# Minibinder design against PhnG

The target was PhnG, a protein of the phosphonate C-P lyase system, from Hyphomicrobiales.

Target sequence: MTSQSTLLSDRRRWMSALATAPAAVLSNSWQGLSVQPDFTWISPPQFETIMLRARADGSGMVFNFGEMTVTRCSLALGNGIAGIACIGGRDKRHAAVAAVFDAMMLCPDGSQWHALAREAVLAAEAASNKHVAARAAKARATEVAFSMSVAEQPK

The starting binder had 63 residues: MIEAEFSNGEPFTLDAIEKVEDDDRPSYVLRFEGPNDQFADLQMDEEEFRELLRRLEEVLERR

Computed backbone of the complex, before any changes:
Amino acid sequence: MTSQSTLLSDRRRWMSALATAPAAVLSNSWQGLSVQPDFTWISPPQFETIMLRARADGSGMVFNFGEMTVTRCSLALGNGIAGIACIGGRDKRHAAVAAVFDAMMLCPDGSQWHALAREAVLAAEAASNKHVAARAAKARATEVAFSMSVAEQPK
Amino acid sequence: MIEAEFSNGEPFTLDAIEKVEDDDRPSYVLRFEGPNDQFADLQMDEEEFRELLRRLEEVLERR
């Protein structure tokens, strides 16, 4: 992997890695901490059903085309710093651990919590098989990805 | 444009779909961005993704 960049400090980047990495990676990082931070729930892990909607360009018509179950939570560390997570599926533990690491990443640079969370984020990024380099230009659009994915469907 | 609407009415906009090759079973990550630096990266398997595509195609047929 290339060297760590300013993108690793970007909250969007680490939140994505924590959400999409295999749950075992986060569990291992969490279990590997010598000391786990105290925290209190702002919003405990809860399942939500989200509605996926498509809007025709310019017409304003909206169509529901799917539903997904997600698990969301938010919490505050003992120092008051808040973390959040939203993951697909029903894994409450995954969401909780992701939210704790998110809050730890928001702790001051040089703090023990930030350093420990950074290790967890790096592990999550490595496991998520990132296509990050191409993401900046195309991640903002739903251009050809649907067509390419359909064409690649296995037979 | 594709959105995810959470139970509190909060809209997230789809800004990317990534295909993730993992061993021998691909999965897909739909990346949604919401207000205040929030997002939901939602992973699904191939069967779930194909179902979503089918429903989207049904919407397009109404045109």

The site spanned a target β-sheet, bearing Ile50, Phe65, Val70, Arg72 and Cys86, and a helix bearing Arg12, Met15 and Ser16. The binder's first strand paired with the target backbone at Met51, Arg53 and Arg55.

All structures and binding changes came from a computational model, not from measurement. Each step made replacements in the parent sequence, the best binder up to that point.

## Phenylalanine 39 to leucine, glutamate 46 to glutamine, arginine 55 to tyrosine

These replacements loosened the binder's predicted grip, and the variant could not be placed reliably. Binder Phe39 had rested against target Arg12 and Met15, and binder Arg55 against target Phe65; binder Glu46 had no lasting contact. Leucine offers less surface than phenylalanine, but the loss could not be assigned to one replacement.

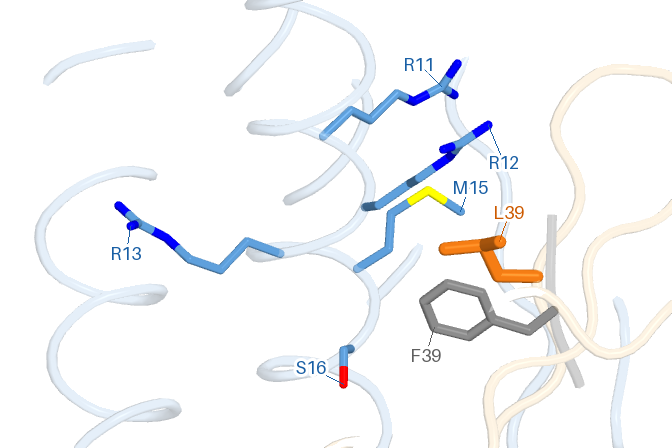
Phenylalanine 39 to leucine near target Arg12, Met15 and Ser16, with the old side chain gray, the new one orange and target residues blue. Dashes in these pictures mark polar contacts in a single prediction; the description keeps to bonds found in a majority of the models.

## Aspartate 37 to asparagine

For the aspartate 37 to asparagine variant, predicted affinity stayed about level. This loop position went from grazing target Met15 to lying against target Leu8. The binder moved, and its Arg55 gained a hydrogen bond to the backbone of target Phe65, without net benefit.

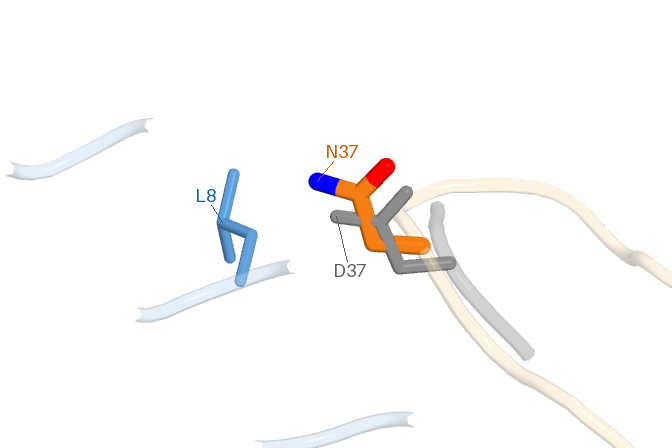
Aspartate 37 to asparagine, with target Leu8.

## Valine 59 to alanine

Valine 59 to alanine left modelled binding much as it was. The binder repositioned, and alanine still met target Phe63, suggesting that this helix position did not need valine's bulk.

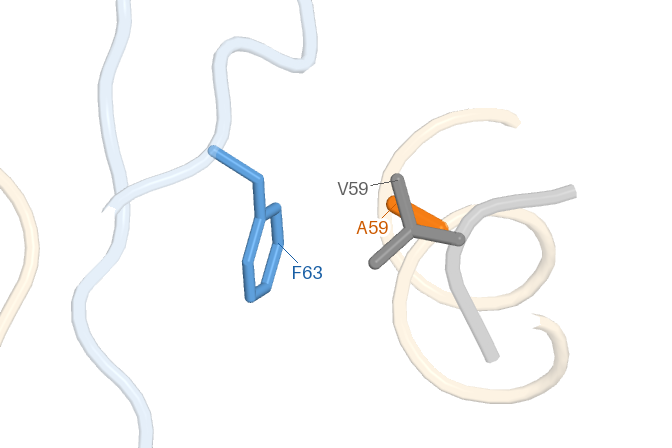
Valine 59 to alanine, with target Phe63.

## Leucine 53 to methionine

With leucine 53 to methionine, the modelled complex seemed more tightly bound, and the variant became the parent sequence. Leucine, in the binder's helix, had touched target Val150, whereas methionine held no consistent contact. The binder resettled, but the contacts did not explain the gain.

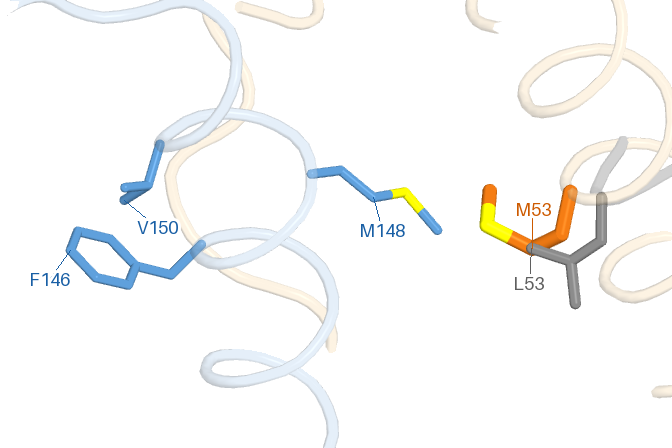
Leucine 53 to methionine, with target Phe146, Met148 and Val150.

## Lysine 19 to arginine

Lysine 19 to arginine left the complex's predicted stability essentially unchanged. This second-strand position kept its charge and traded a faint contact with target Ala134 for one with target His131. Meanwhile, binder Asp41 replaced binder Glu33 in a salt bridge with target Arg12.

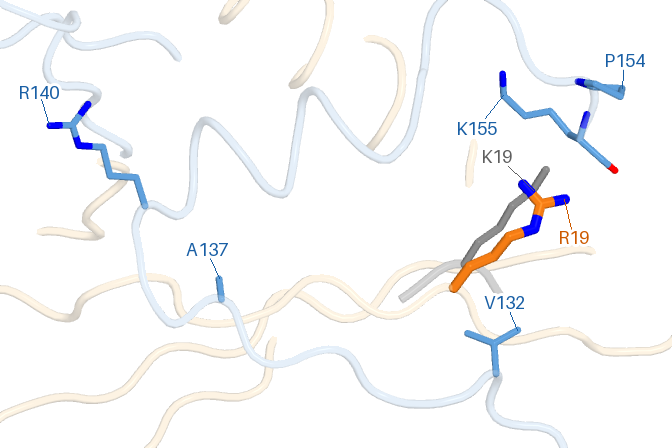
Lysine 19 to arginine, with target Val132, Ala137, Arg140, Pro154 and Lys155.

## Phenylalanine 6 to arginine, lysine 19 to arginine

With these replacements in place, predicted binding fell sharply, and no dependable arrangement emerged. Because Arg19 alone had been neutral, position 6 was the likely cause. Binder Phe6 had nestled against target Ile50, Arg72 and Cys86, where arginine would put a charge on a partly nonpolar surface beside another positive charge.

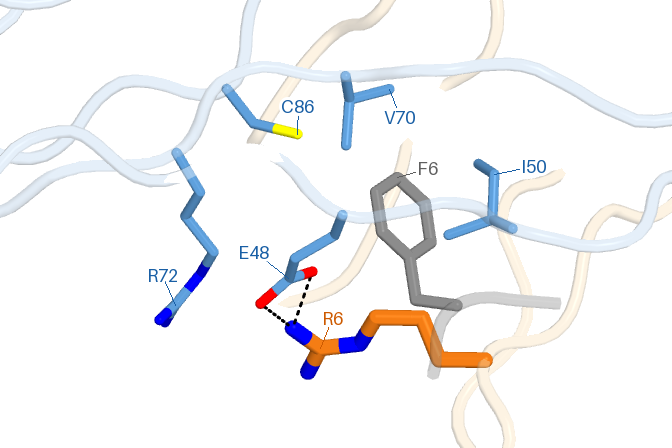
Phenylalanine 6 to arginine, with target Glu48, Ile50, Val70, Arg72 and Cys86.

## Alanine 4 to serine, methionine 53 to phenylalanine

This pair weakened the predicted grip and left the binder's placement uncertain. Binder Ala4 had sat lightly against target Ile50, Met51 and Leu52, while binder Met53 had no regular partner. Either a hydroxyl beside nonpolar residues or a rigid ring in the helix could have been responsible.

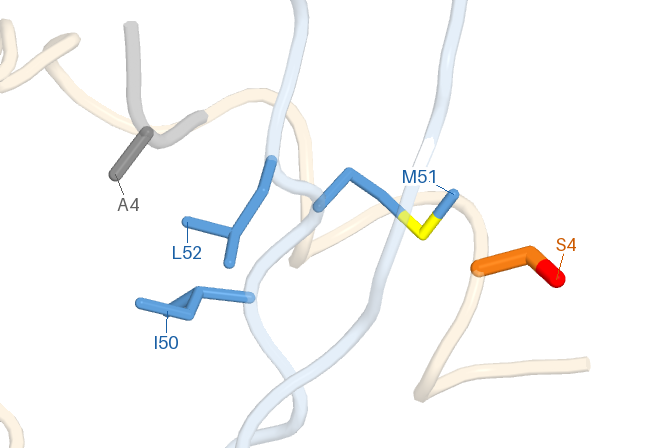
Alanine 4 to serine, with the variant laid onto the earlier design's pose beside target Ile50, Met51 and Leu52.

## Aspartate 15 to tyrosine

For the aspartate 15 to tyrosine variant, predicted affinity fell. Binder Asp15 had formed a salt bridge with target Arg12, which tyrosine only skimmed. The binder moved, also separating its Arg31 from that like-charged arginine. Fitting a bulky ring here may have mattered more than losing the charge.

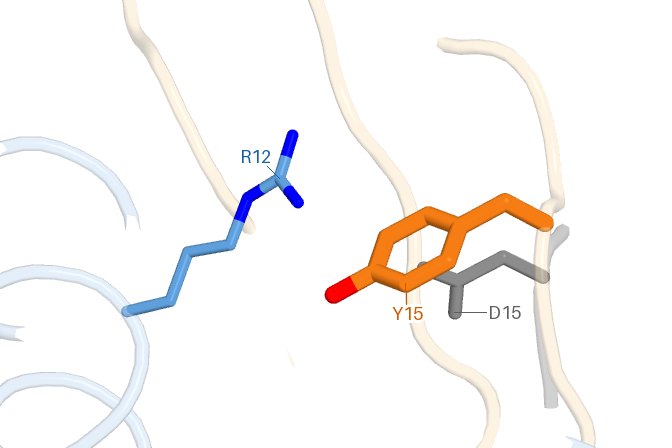
Aspartate 15 to tyrosine, with target Arg12.

## Glutamate 3 to arginine, phenylalanine 39 to leucine

These replacements greatly weakened modelled binding, leaving no trustworthy structure of the complex. Binder Glu3 had paired with the backbone of target Arg53 and formed a salt bridge with target Arg55, so arginine there probably brought repulsion. Leu39 again removed the ring beside target Arg12 and Met15, but its share of the loss was not isolated.

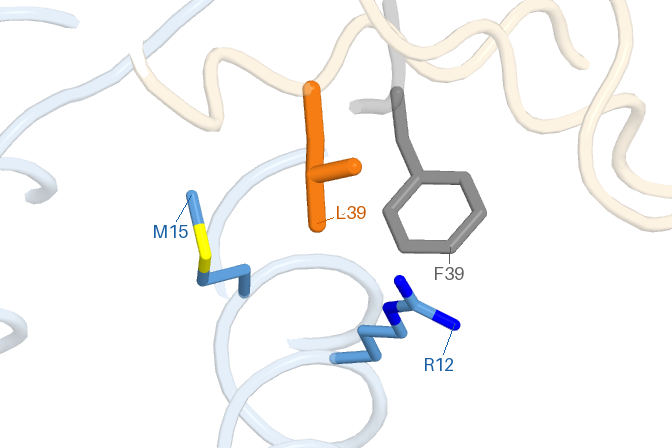
Phenylalanine 39 to leucine, with target Arg12 and Met15.

## Aspartate 37 to histidine, valine 59 to threonine

With this pair, the modelled complex seemed about as tightly bound as before. Binder His37 kept the parent sequence's contact with target Leu8, and binder Thr59, similar in shape to valine, stayed against target Phe63. Both positions again appeared tolerant.

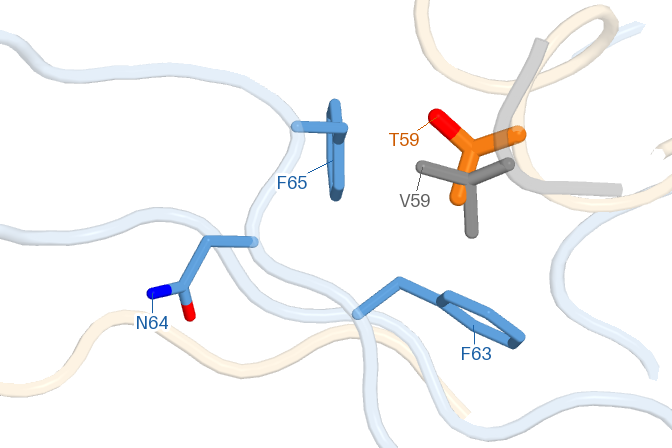
Valine 59 to threonine, with target Phe63, Asn64 and Phe65.

## Valine 20 to lysine, arginine 31 to valine, aspartate 41 to phenylalanine

Together these replacements were predicted to stabilize the complex greatly, and all were carried forward. Binder Asp41, in the fourth strand, had hydrogen-bonded to target Ser16. Phenylalanine instead covered target Met15, Ser16 and Ala19, and its backbone paired with target Cys86 and Gly88. At binder position 31, a positive charge near target Arg12 gave way to valine resting against it. Binder Lys20 kept valine's contact with target His131 and added a hydrogen bond to the backbone of target Thr20.

The binder also moved: its Phe6 reached target Glu48 and its Gln38 hydrogen-bonded to target Arg72, while its Ser7 and Glu33 lost polar links to target Glu48 and Arg12, respectively. Nonpolar burial, strand pairing and relief of repulsion were all plausible contributors, though none was tested alone.

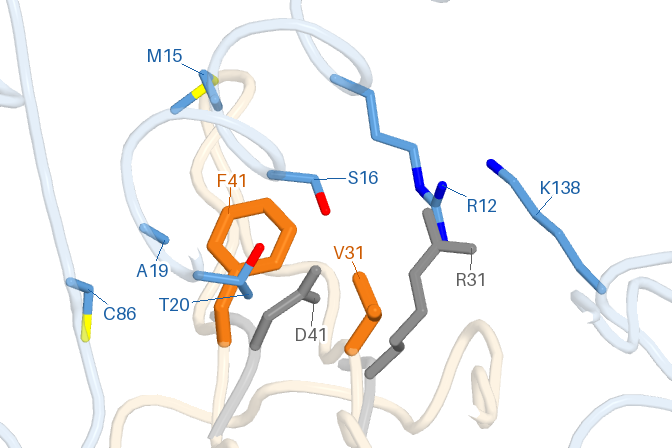
Aspartate 41 to phenylalanine and arginine 31 to valine, with target Arg12, Met15, Ser16, Ala19, Thr20 and Cys86.

## Aspartate 15 to alanine, lysine 20 to valine, aspartate 22 to histidine

With these in place, predicted binding stayed roughly level. Binder Ala15 gave up the salt bridge with target Arg12, but the backbone of binder residues 15, 17 and 19 paired with target Ala136, Ala133 and His131. Binder Val20 lay against target Lys130. The hydrogen bond to the backbone of target Thr20 passed to binder position 22, previously without a steady partner, where histidine also touched target Pro22. Gains may have offset losses, so neither Asp15 nor Lys20 appeared indispensable.

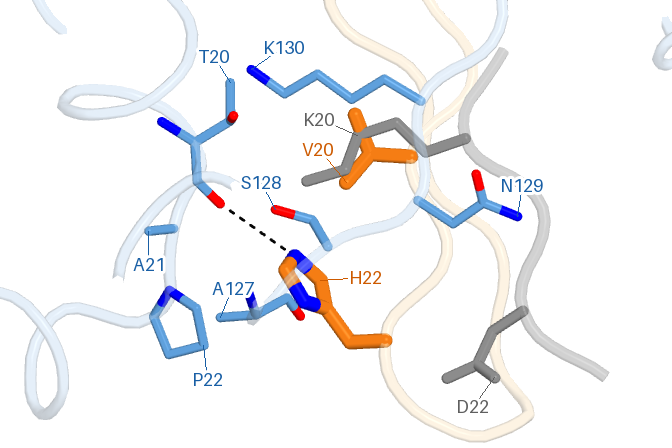
Lysine 20 to valine and aspartate 22 to histidine, with target Thr20, Pro22 and Lys130.

## Aspartate 22 to glutamine, valine 59 to alanine

This pair kept the predicted grip about as it was. Unlike the unengaged aspartate, binder Gln22 brushed target Thr20, Pro22, Ala127 and Ser128. Binder Ala59 retained target Phe63 but lost target Phe65, again suggesting that a small side chain sufficed.

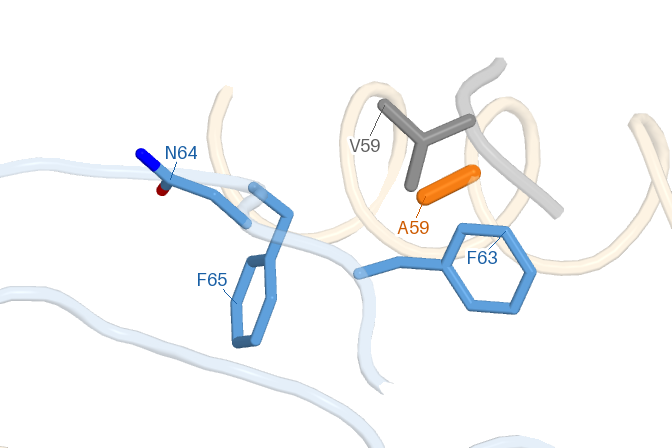
Valine 59 to alanine, with target Phe63, Asn64 and Phe65.

## Glutamate 3 to alanine, alanine 4 to lysine, leucine 56 to aspartate

For this variant, predicted affinity fell steeply, and the binder sat differently on the target. Binder position 3 lost its backbone pairing with target Arg53 and its salt bridge with target Arg55. Binder position 4 left target residues 50 to 52 and only grazed target Glu67. Binder Leu56 had leaned on target Phe65, which aspartate scarcely reached. Charges beside nonpolar surfaces probably hurt, although the effects were not separated.

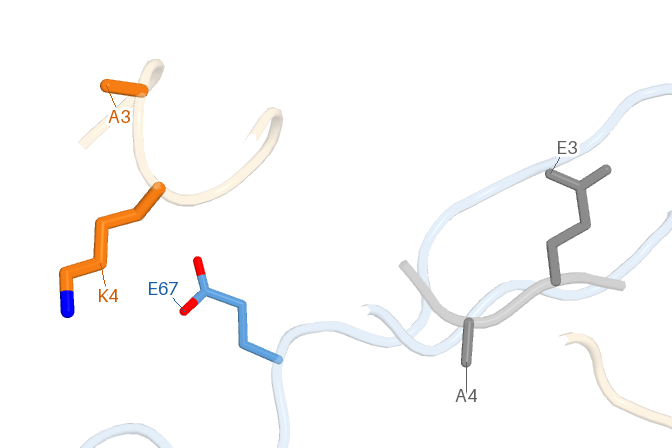
Glutamate 3 to alanine and alanine 4 to lysine near target Glu67, with the old binder laid onto the new pose.

## Serine 7 to proline, proline 11 to valine

These replacements strengthened modelled binding, and both entered the parent sequence. In the loop after the first strand, binder Ser7 had only brushed target Thr49, whereas proline settled against target Glu48 and Thr49. Binder position 11 gained a light contact with target Arg53. Binder Glu3 and Asp37 formed salt bridges with target Arg53 and Arg11, respectively, while binder Phe6 lost target Val70. Proline may have stiffened the loop and valine may have suited the second strand better, but neither was tested alone.

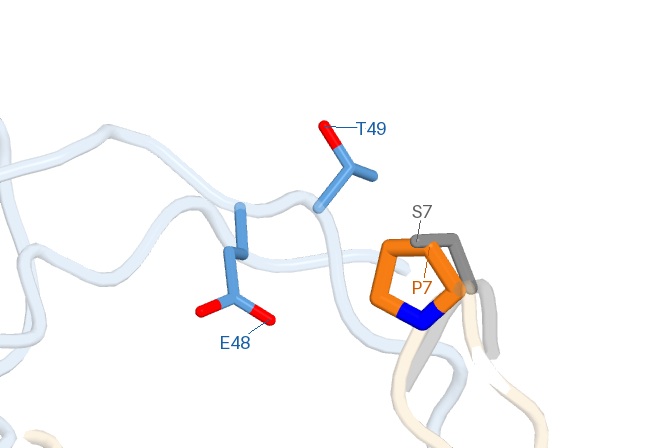
Serine 7 to proline, with target Glu48 and Thr49.

## Phenylalanine 6 to tyrosine, glutamate 18 to aspartate, glutamate 21 to lysine

With these replacements, the modelled complex seemed far more loosely bound. Binder Tyr6 kept phenylalanine's partners and added target Val70. The shorter binder Asp18 lost the salt bridge with target Arg12, and binder Lys21 lost the backbone hydrogen bond to target Asn129. Binder Pro7 and Gln38 also drew away from target Glu48 and Ile84, respectively. The lost polar links or a poorly accommodated tyrosine hydroxyl could each have contributed.

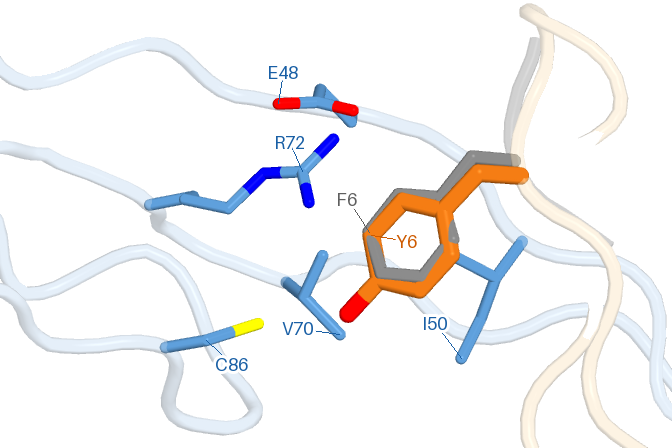
Phenylalanine 6 to tyrosine, with target Glu48, Ile50, Val70, Arg72 and Cys86.

## The final design

The best design carried Pro7, Val11, Lys20, Val31, Phe41 and Met53. It was predicted to bind far better than the starting binder, with a confidently modelled interface.

Final sequence: MIEAEFPNGEVFTLDAIEKKEDDDRPSYVLVFEGPNDQFAFLQMDEEEFRELMRRLEEVLERR

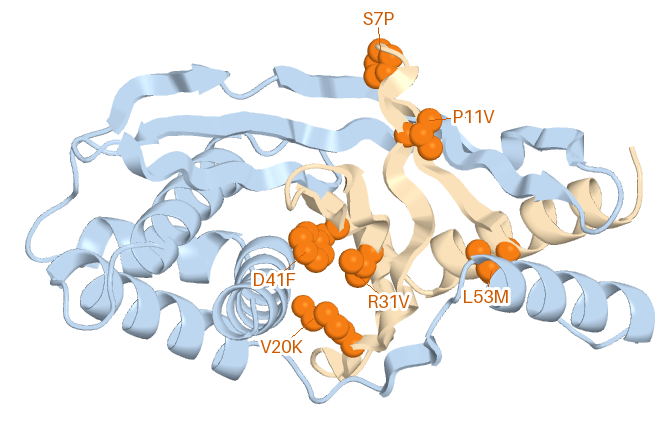
The final complex, with the target pale blue, the binder pale orange and side chains that differ from the start as orange spheres.

## What the predictions favored

The predictions favored backbone pairing through binder positions 1, 3, 5 and 41, surrounded by nonpolar contacts. Binder Phe6 sat against target Ile50, Arg72 and Cys86, and binder Phe39 and Phe41 covered the target helix around Met15. Binder Leu42 met target Ile50, Met68 and Val70, while binder Ile2, Leu52 and Leu56 gathered around target Phe65. Binder Met53 helped for unclear reasons, and Pro7 and Val11 helped as a pair.

The site's arginines were matched by acidic binder residues: Glu3 and Glu5 at target Arg53, Glu10 at target Arg72, and Asp15 and Glu18 at target Arg12. Binder positions 19, 22, 37 and 59 tolerated the replacements tried.

The predictions argued against tyrosine at binder position 15 and arginine at 6. Less certainly, since these came in combination, they disfavored losing the acid at 3, shortening it at 18, shrinking Phe39, and placing polar or charged side chains at 4 or 56.